Editing an antibody Fv against a Lentimonas protein

The target was an unannotated protein from an unclassified Lentimonas, possibly a single domain of it.

Target sequence: MILEPGETIFVASRRNFESDQRRHFVGTVERCTETTVRAIGYVFMMNLNKRFEKKPEKRTQIFSLIDSRIIINVLPSGASLDHIEYISQANRLYLCDGQDFIYDINEFRTG

Starting Fv, with each chain numbered sequentially: VH: QVQLVQSGAEVKKPGSSVKVSCKASGGTSDNIIASWVRQAPGQGLEWMGGIMLRSGGTNYAQKFQGRVTITADESTSTAYMELSSLRSEDTAVYYCARLDLEKTPFEFWGQGTLVTVSS VL: DIVMTQSPDSLAVSLGERATINCKSSQSLLDNQPLFSGVAWYQQKPGQPPKLLIYWTSTRASGVPDRFSGSGSGTDFTLTISSLQAEDVAVYYCQQGVNFRFTFGQGTKVEIK

Folding the sequences together gives this model.
Amino acid sequence: MILEPGETIFVASRRNFESDQRRHFVGTVERCTETTVRAIGYVFMMNLNKRFEKKPEKRTQIFSLIDSRIIINVLPSGASLDHIEYISQANRLYLCDGQDFIYDINEFRTG
Amino acid sequence: QVQLVQSGAEVKKPGSSVKVSCKASGGTSDNIIASWVRQAPGQGLEWMGGIMLRSGGTNYAQKFQGRVTITADESTSTAYMELSSLRSEDTAVYYCARLDLEKTPFEFWGQGTLVTVSS
Amino acid sequence: DIVMTQSPDSLAVSLGERATINCKSSQSLLDNQPLFSGVAWYQQKPGQPPKLLIYWTSTRASGVPDRFSGSGSGTDFTLTISSLQAEDVAVYYCQQGVNFRFTFGQGTKVEIK
């Protein structure tokens, strides 16, 4: 399998229309098939100020691995998922947990 | 202008716990780490730990792991530090400080809270 | 945790002369510090909380006079006061923040000679 249970993933979606809301998902893989992945984690939605805001509810989401509109990145292990936040510093966007996990996500700052 | 106001001085017995509060007024709290730094009489600064205010993520200095608990109440803009199993060497001034992850490290400091541990 | 070692422990300098404080980290701070690059420097006067002078090794905090400057990289960092004034008598601390685990140097007391 391309993805393994326990892996941390970052999911971004391509927009179909300019008005589509920009969203990311950060979570841990629970299960996967050849064509789908089930993960639990948090959604980040772009607000009116063009910044991503974390939705407070932990969510289970299922993504299609054959959907060309999504980009799934496998992140280093060890993140404290419940404390994941987006941090901007020196004009770059990072994903961090306030501890040892820091990952540059600046290429996705706009979607 | 951000101001940090701490709770008043305390006298504690060995073996007990102390909980110091730090209330923020002014400014924003986005991307803020609230930290606690202590200074024993005649000694240097010692970082104890901090909390990411928005997510609740905490990090503690190794020396204090297991004895310190840092919490925050976003509704009152107040951070707390609780130190347990107090000893005489825990006598110190305890400062709260804020780091803005987008701007500057520990730019804002509270006035300090003297905690005296004596029998 | 990363140990920060300052030198000297105390320093006596004549008014208008240069004061130099060194700070050495037990690990390199440059190569893997995406959120906190380098060191910060603080000034502390008796009975007061510390005051931020320099962050990111060389950036002066707002309101800090031009006579304060910072430099360095890797494991070796320096705070310089180009022309010591009477109000600069204080204890100075360096500080690192790799992975949100902050540590301070032991402090350097600066006095008028």

Nothing here was measured in an experiment: all structures and binding effects are computed predictions.

Variant 1. The starting Fv was the first template, meaning the best design so far, and it received heavy-chain p.Ser55Gln in CDR-H2 and light-chain p.Pro34Asn in CDR-L1. The model could not place this template reliably on the target, so neither old residue had known contacts. The pair was inferior by the score and was dropped. Its placement was also uncertain, leaving no structural explanation.

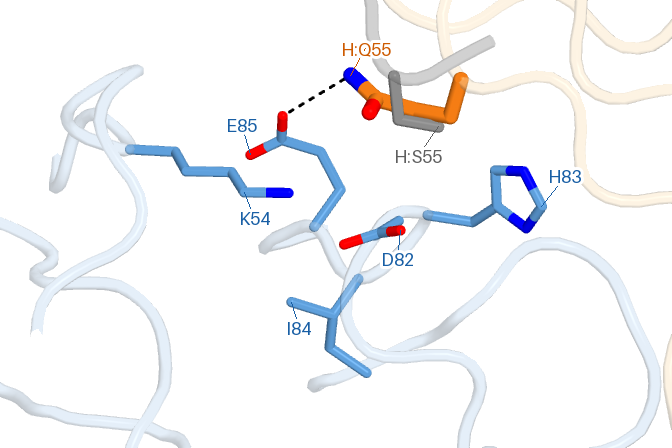
Heavy-chain p.Ser55Gln near target His83 and Glu85, with the old side chain gray, the new one orange and target residues blue. Throughout, dashed lines are the polar contacts of just the one model drawn; the description keeps to bonds found in a majority of the models.

Variant 2. Heavy-chain p.Leu101Ile moved the branch point of a hydrophobic CDR-H3 side chain whose partners were unknown. The score was essentially unchanged, and the template kept leucine. No dependable binding mode emerged.

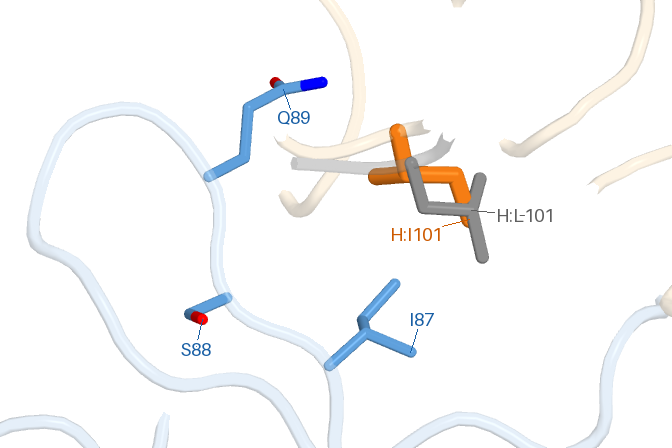
Heavy-chain p.Leu101Ile with target Ile87, Ser88 and Gln89.

Variant 3. Heavy-chain p.Ser55Gly and p.Asn59Arg removed one CDR-H2 side chain and made another long and positive, at positions with no established contacts. The calculation disfavored the combination. The complex remained unresolved, so neither edit could be singled out.

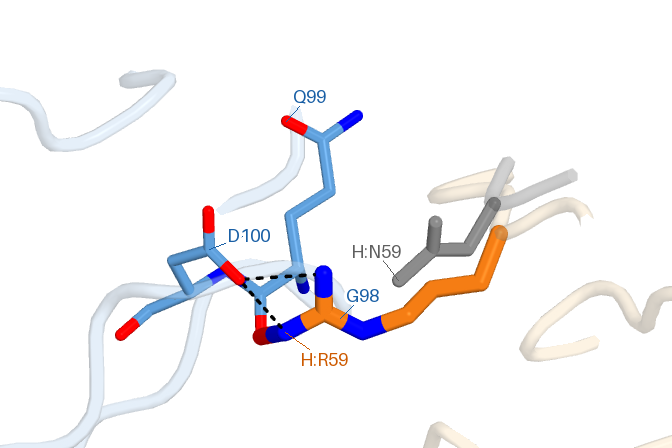
Heavy-chain p.Asn59Arg with target Gly98, Gln99 and Asp100.

Variant 4. Heavy-chain p.Met52Asp in CDR-H2 accompanied light-chain p.Leu35Tyr in CDR-L1, replacing two hydrophobic residues whose partners could not be assigned. This variant was less likely to bind, by the model. It too lacked a reliable position on the target, and the cause was unclear.

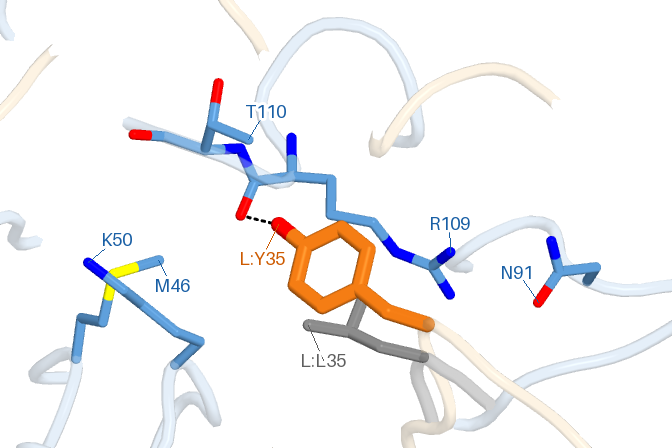
Light-chain p.Leu35Tyr with target Met46, Lys50, Asn91, Arg109 and Thr110, the old binder overlaid on the new pose.

Variant 5. Heavy-chain p.Asn31Ser shortened a polar CDR-H1 residue, while heavy-chain p.Gly57Glu added a negative charge to CDR-H2. Neither original residue had defined contacts. The modelled interaction got weaker, and the template stood. No trustworthy interface appeared to show why.

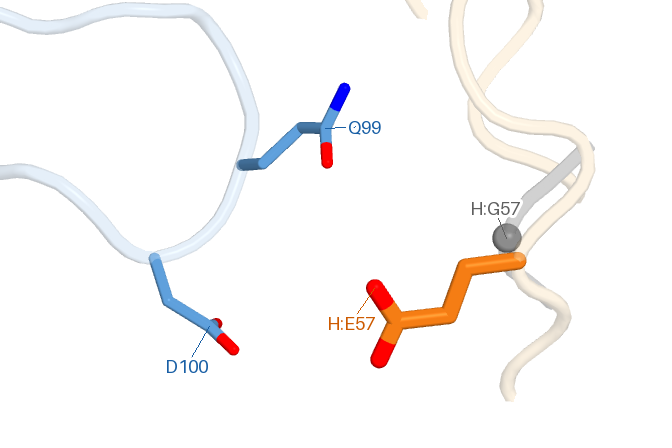
Heavy-chain p.Gly57Glu with target Gln99 and Asp100, the old binder overlaid on the new pose.

Variant 6. Heavy-chain p.Arg54Lys preserved a positive charge in CDR-H2, and light-chain p.Leu35Glu made a hydrophobic CDR-L1 position acidic. What the old residues touched was unknown. Together the edits were disfavored by the calculation. Docking stayed uncertain, and their effects could not be separated.

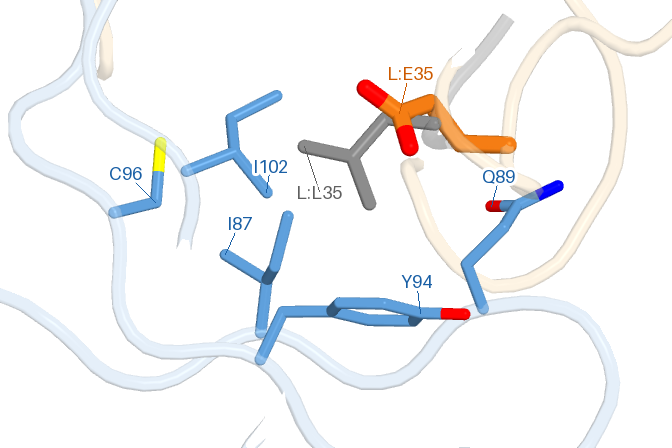
Light-chain p.Leu35Glu with target Ile87, Gln89, Tyr94, Cys96 and Ile102.

Variant 7. Light-chain p.Phe100His exchanged a CDR-L3 phenyl ring, with no assigned partners, for a smaller, more polar ring. The result was inferior by the score. There were no reliable contacts to inspect, but this lone edit suggested that something in phenylalanine's size or hydrophobicity mattered.

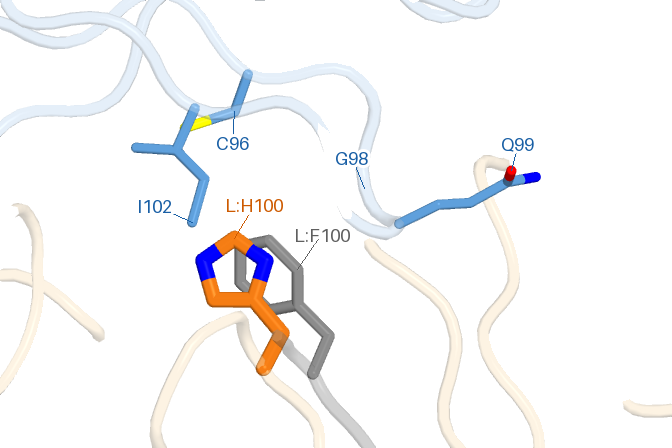
Light-chain p.Phe100His with target Cys96, Gly98, Gln99 and Ile102.

Variant 8. Heavy-chain p.Thr28Ser removed a methyl group from CDR-H1, and heavy-chain p.Gly57Ala added one to CDR-H2. Neither old residue had a known partner. The modelled interaction got stronger, and this pair became the template. The complex could now be placed with confidence: heavy-chain Ala57 rested against target His83, while heavy-chain Ser28 made no lasting contact. Alanine may have supplied a small packing surface and restricted a flexible loop, though neither edit was tested alone.

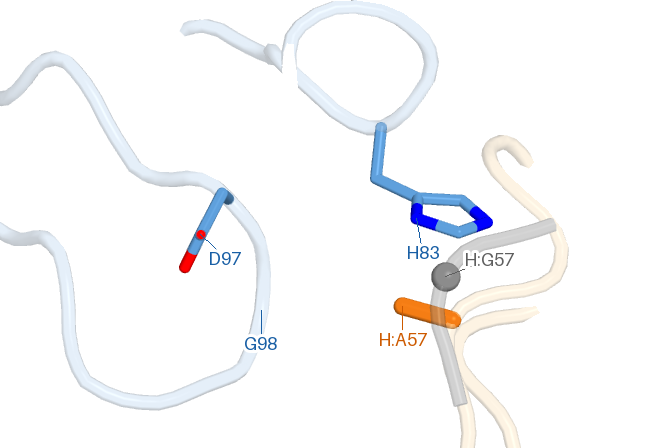
Heavy-chain p.Gly57Ala with target His83, Asp97 and Gly98.

Variant 9. Light-chain p.Phe100Trp enlarged the CDR-L3 ring, which in the new template lay against target Cys96, Gly98 and Gln99. The variant was far less likely to bind, by the model, and was discarded. The well-defined binding mode disappeared. Taken with the histidine result, this suggested a site suited to a phenyl ring, with tryptophan too bulky and histidine too small or polar.

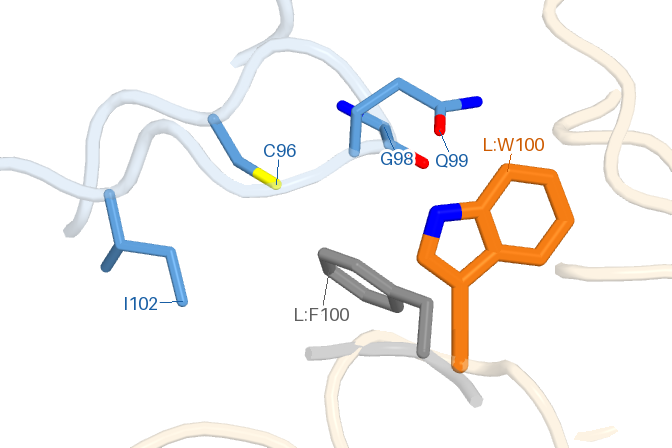
Light-chain p.Phe100Trp with target Cys96, Gly98, Gln99 and Ile102.

Variant 10. Light-chain p.Asp31Ser removed a negative charge from a CDR-L1 residue that had no consistent contact with the target. The calculation favored it, and it entered the template. The serine made no persistent contact either, and light-chain Pro34 lost its packing against target Ile102. The contacts did not explain the gain, which may have come indirectly through loop shape or charge.

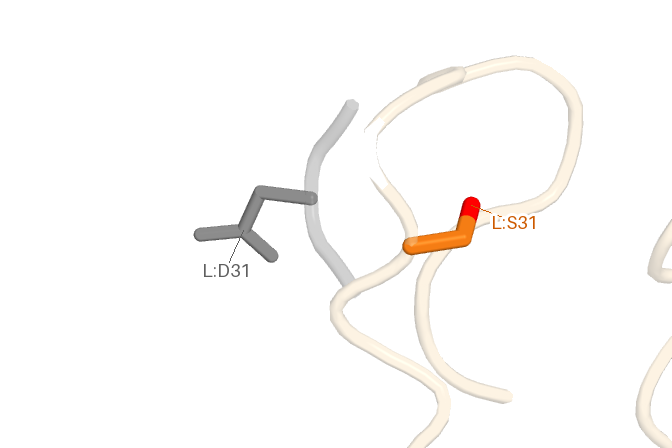
Light-chain p.Asp31Ser, the old binder overlaid on the new pose, with no target residue near enough to draw.

Variant 11. Heavy-chain p.Met52Gln put an amide in place of a CDR-H2 methionine that packed against target Ile87 and Gly98. The modelled interaction got weaker, so methionine stayed. Glutamine only grazed target Gly98 and lost Ile87, although light-chain Phe36 gained a backbone hydrogen bond to target Gln89. A polar group was probably a poor substitute beside isoleucine, consistent with the aspartate in variant 4, though that edit had a companion.

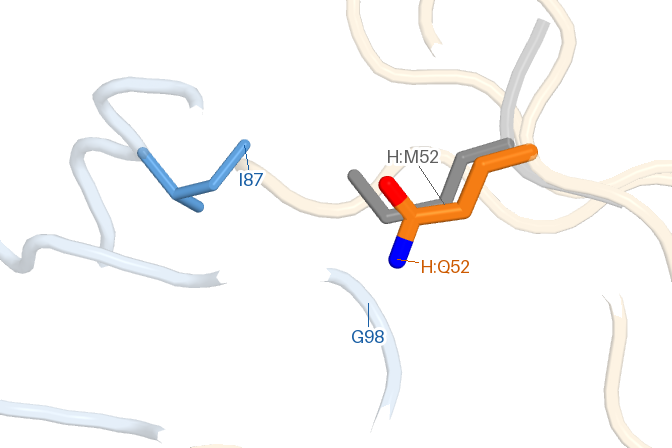
Heavy-chain p.Met52Gln with target Ile87 and Gly98.

Variant 12. Light-chain p.Gln33Leu made a CDR-L1 residue hydrophobic where glutamine had packed against target Ile102. It was superior by the score and was carried forward. Leucine nestled against target Gln89, Tyr94, Cys96 and Ile102, a largely nonpolar patch that it probably covered better than an amide could.

Other contacts shifted too. Heavy-chain Asn31 gained a backbone hydrogen bond to target Glu85, and light-chain Asn32 packed against target Ile102 and hydrogen-bonded to its backbone. Light-chain Leu35 gave up packing on target Gln89 and Tyr94, and heavy-chain Met52 left target Gly98.

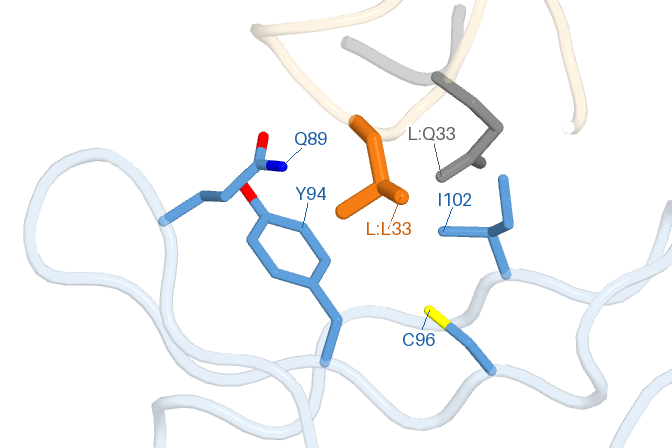
Light-chain p.Gln33Leu with target Gln89, Tyr94, Cys96 and Ile102, the old binder overlaid on the new pose.

Variant 13. Heavy-chain p.Ile32Val trimmed a CDR-H1 side chain that had no regular target partner. The calculation showed no clear preference, and isoleucine was retained. Valine did not engage the target either, which likely explained the tolerance. Elsewhere, light-chain Pro34 gained packing on target Ala90, and heavy-chain Arg54 lost packing on target Glu85.

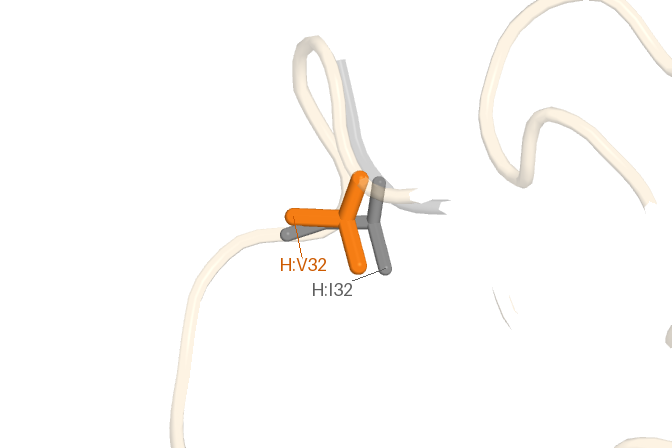
Heavy-chain p.Ile32Val, with no target residue near enough to draw.

Variant 14. Heavy-chain p.Ile33Leu in CDR-H1 was paired with light-chain p.Leu35His in CDR-L1. The isoleucine had no stable contact, while the leucine hydrogen-bonded through its backbone to target Gln89. This variant was more likely to bind, by the model, and became the template. Light-chain His35 kept that bond and added packing against target Gln89, whereas heavy-chain Leu33 stayed out of steady contact. The contact shifts at light-chain Pro34 and heavy-chain Arg54 seen in variant 13 recurred.

A compact polar ring may suit the glutamine's amide, but the pairing prevented crediting histidine alone. Tyrosine and glutamate had appeared here only in disfavored pairs, on the starting template.

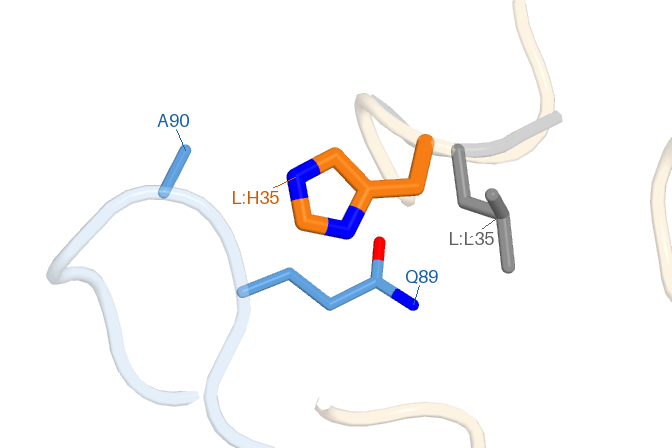
Light-chain p.Leu35His with target Gln89 and Ala90.

Variant 15. Heavy-chain p.Ser55Ala removed a CDR-H2 hydroxyl. The serine packed against target His83 and Glu85 and hydrogen-bonded to Glu85 through both backbone and side chain. The modelled interaction stayed about the same, and serine remained. Alanine preserved the packing and the backbone bond, suggesting that the hydroxyl added little. A small side chain may be what matters, since glutamine and glycine were both in disfavored pairs.

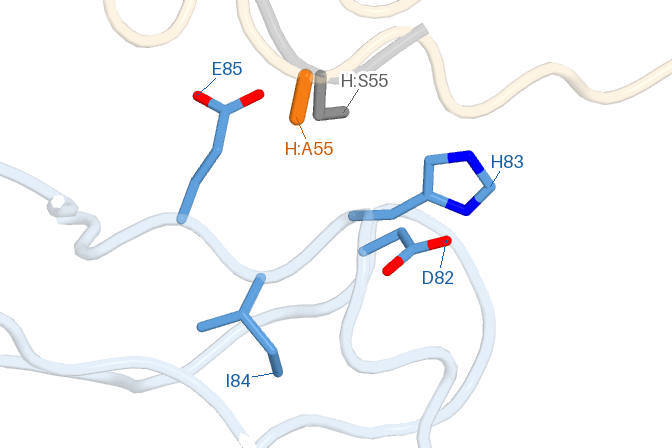
Heavy-chain p.Ser55Ala with target Asp82, His83, Ile84 and Glu85.

Variant 16. Heavy-chain p.Ala57Phe enlarged a CDR-H2 residue that lay against target His83 and Gly98. Alongside it, light-chain p.Leu33Asn made polar the CDR-L1 residue covering target Gln89, Tyr94, Cys96 and Ile102. The pair was far inferior by the score and was rejected. The model could no longer place the Fv reliably. Crowding by phenylalanine, loss of leucine's nonpolar surface, or both could have been responsible.

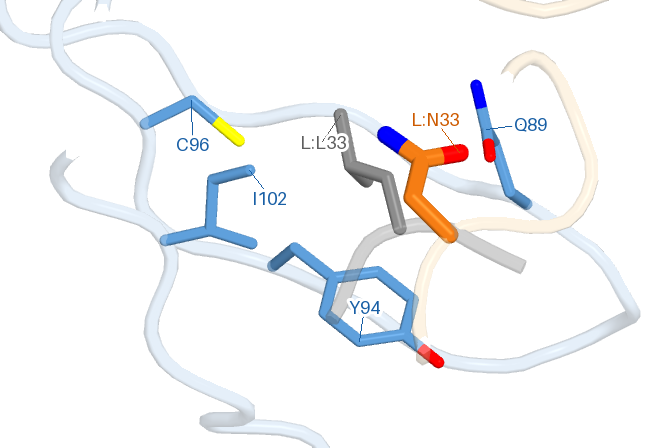
Light-chain p.Leu33Asn with target Gln89, Tyr94, Cys96 and Ile102, the variant overlaid on the earlier design's pose.

The best design overall was variant 14, which was far superior to the start by the score and had a confidently predicted interface. It carried heavy-chain p.Thr28Ser, p.Ile33Leu and p.Gly57Ala, and light-chain p.Asp31Ser, p.Gln33Leu and p.Leu35His.

Final Fv: VH: QVQLVQSGAEVKKPGSSVKVSCKASGGSSDNILASWVRQAPGQGLEWMGGIMLRSGATNYAQKFQGRVTITADESTSTAYMELSSLRSEDTAVYYCARLDLEKTPFEFWGQGTLVTVSS VL: DIVMTQSPDSLAVSLGERATINCKSSQSLLSNLPHFSGVAWYQQKPGQPPKLLIYWTSTRASGVPDRFSGSGSGTDFTLTISSLQAEDVAVYYCQQGVNFRFTFGQGTKVEIK

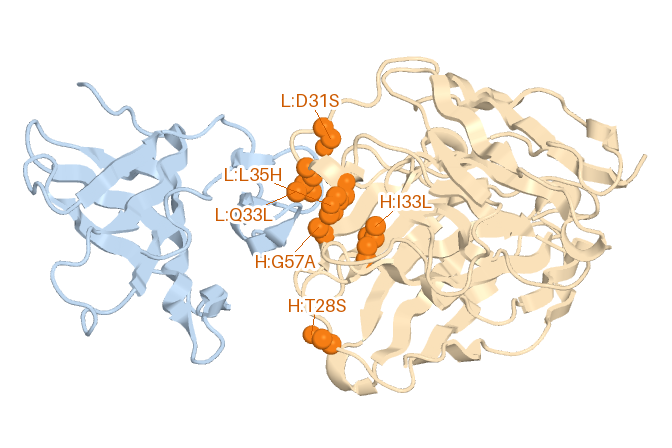
The final complex, with the target pale blue, the binder pale orange and side chains differing from the start as orange spheres.

For this target, the predictions favored well-fitted nonpolar side chains: leucine at light-chain 33 against target Tyr94, Cys96 and Ile102, and phenylalanine at light-chain 100 against target Gly98 and Gln99. Methionine was preferred at heavy-chain 52, although it was not among the final design's main contacts. Near target His83, the favored designs had small residues, alanine at heavy-chain 57 and serine at 55, where alanine did about as well. Around target Gln89, the best design used light-chain Pro34 and His35, plus heavy-chain Leu101, which also packed on target Ile87.

Polar contacts completed the modelled interface, though their individual worth was not tested. Heavy-chain Glu102 formed a salt bridge with target Arg51, as did light-chain Arg101 with target Asp100, which also hydrogen-bonded to light-chain Asn99. Heavy-chain Asn31 hydrogen-bonded to target Arg51, Glu85 and Tyr86, while heavy-chain Thr58 and Asn59 bonded to target Gln99 and Gly98, respectively.

The predictions argued against histidine or tryptophan at light-chain 100, glutamine at heavy-chain 52 or light-chain 33, and aspartate rather than serine at light-chain 31. Less certainly, since the evidence came from paired edits, they also argued against large or charged residues at heavy-chain 57 and asparagine at light-chain 33.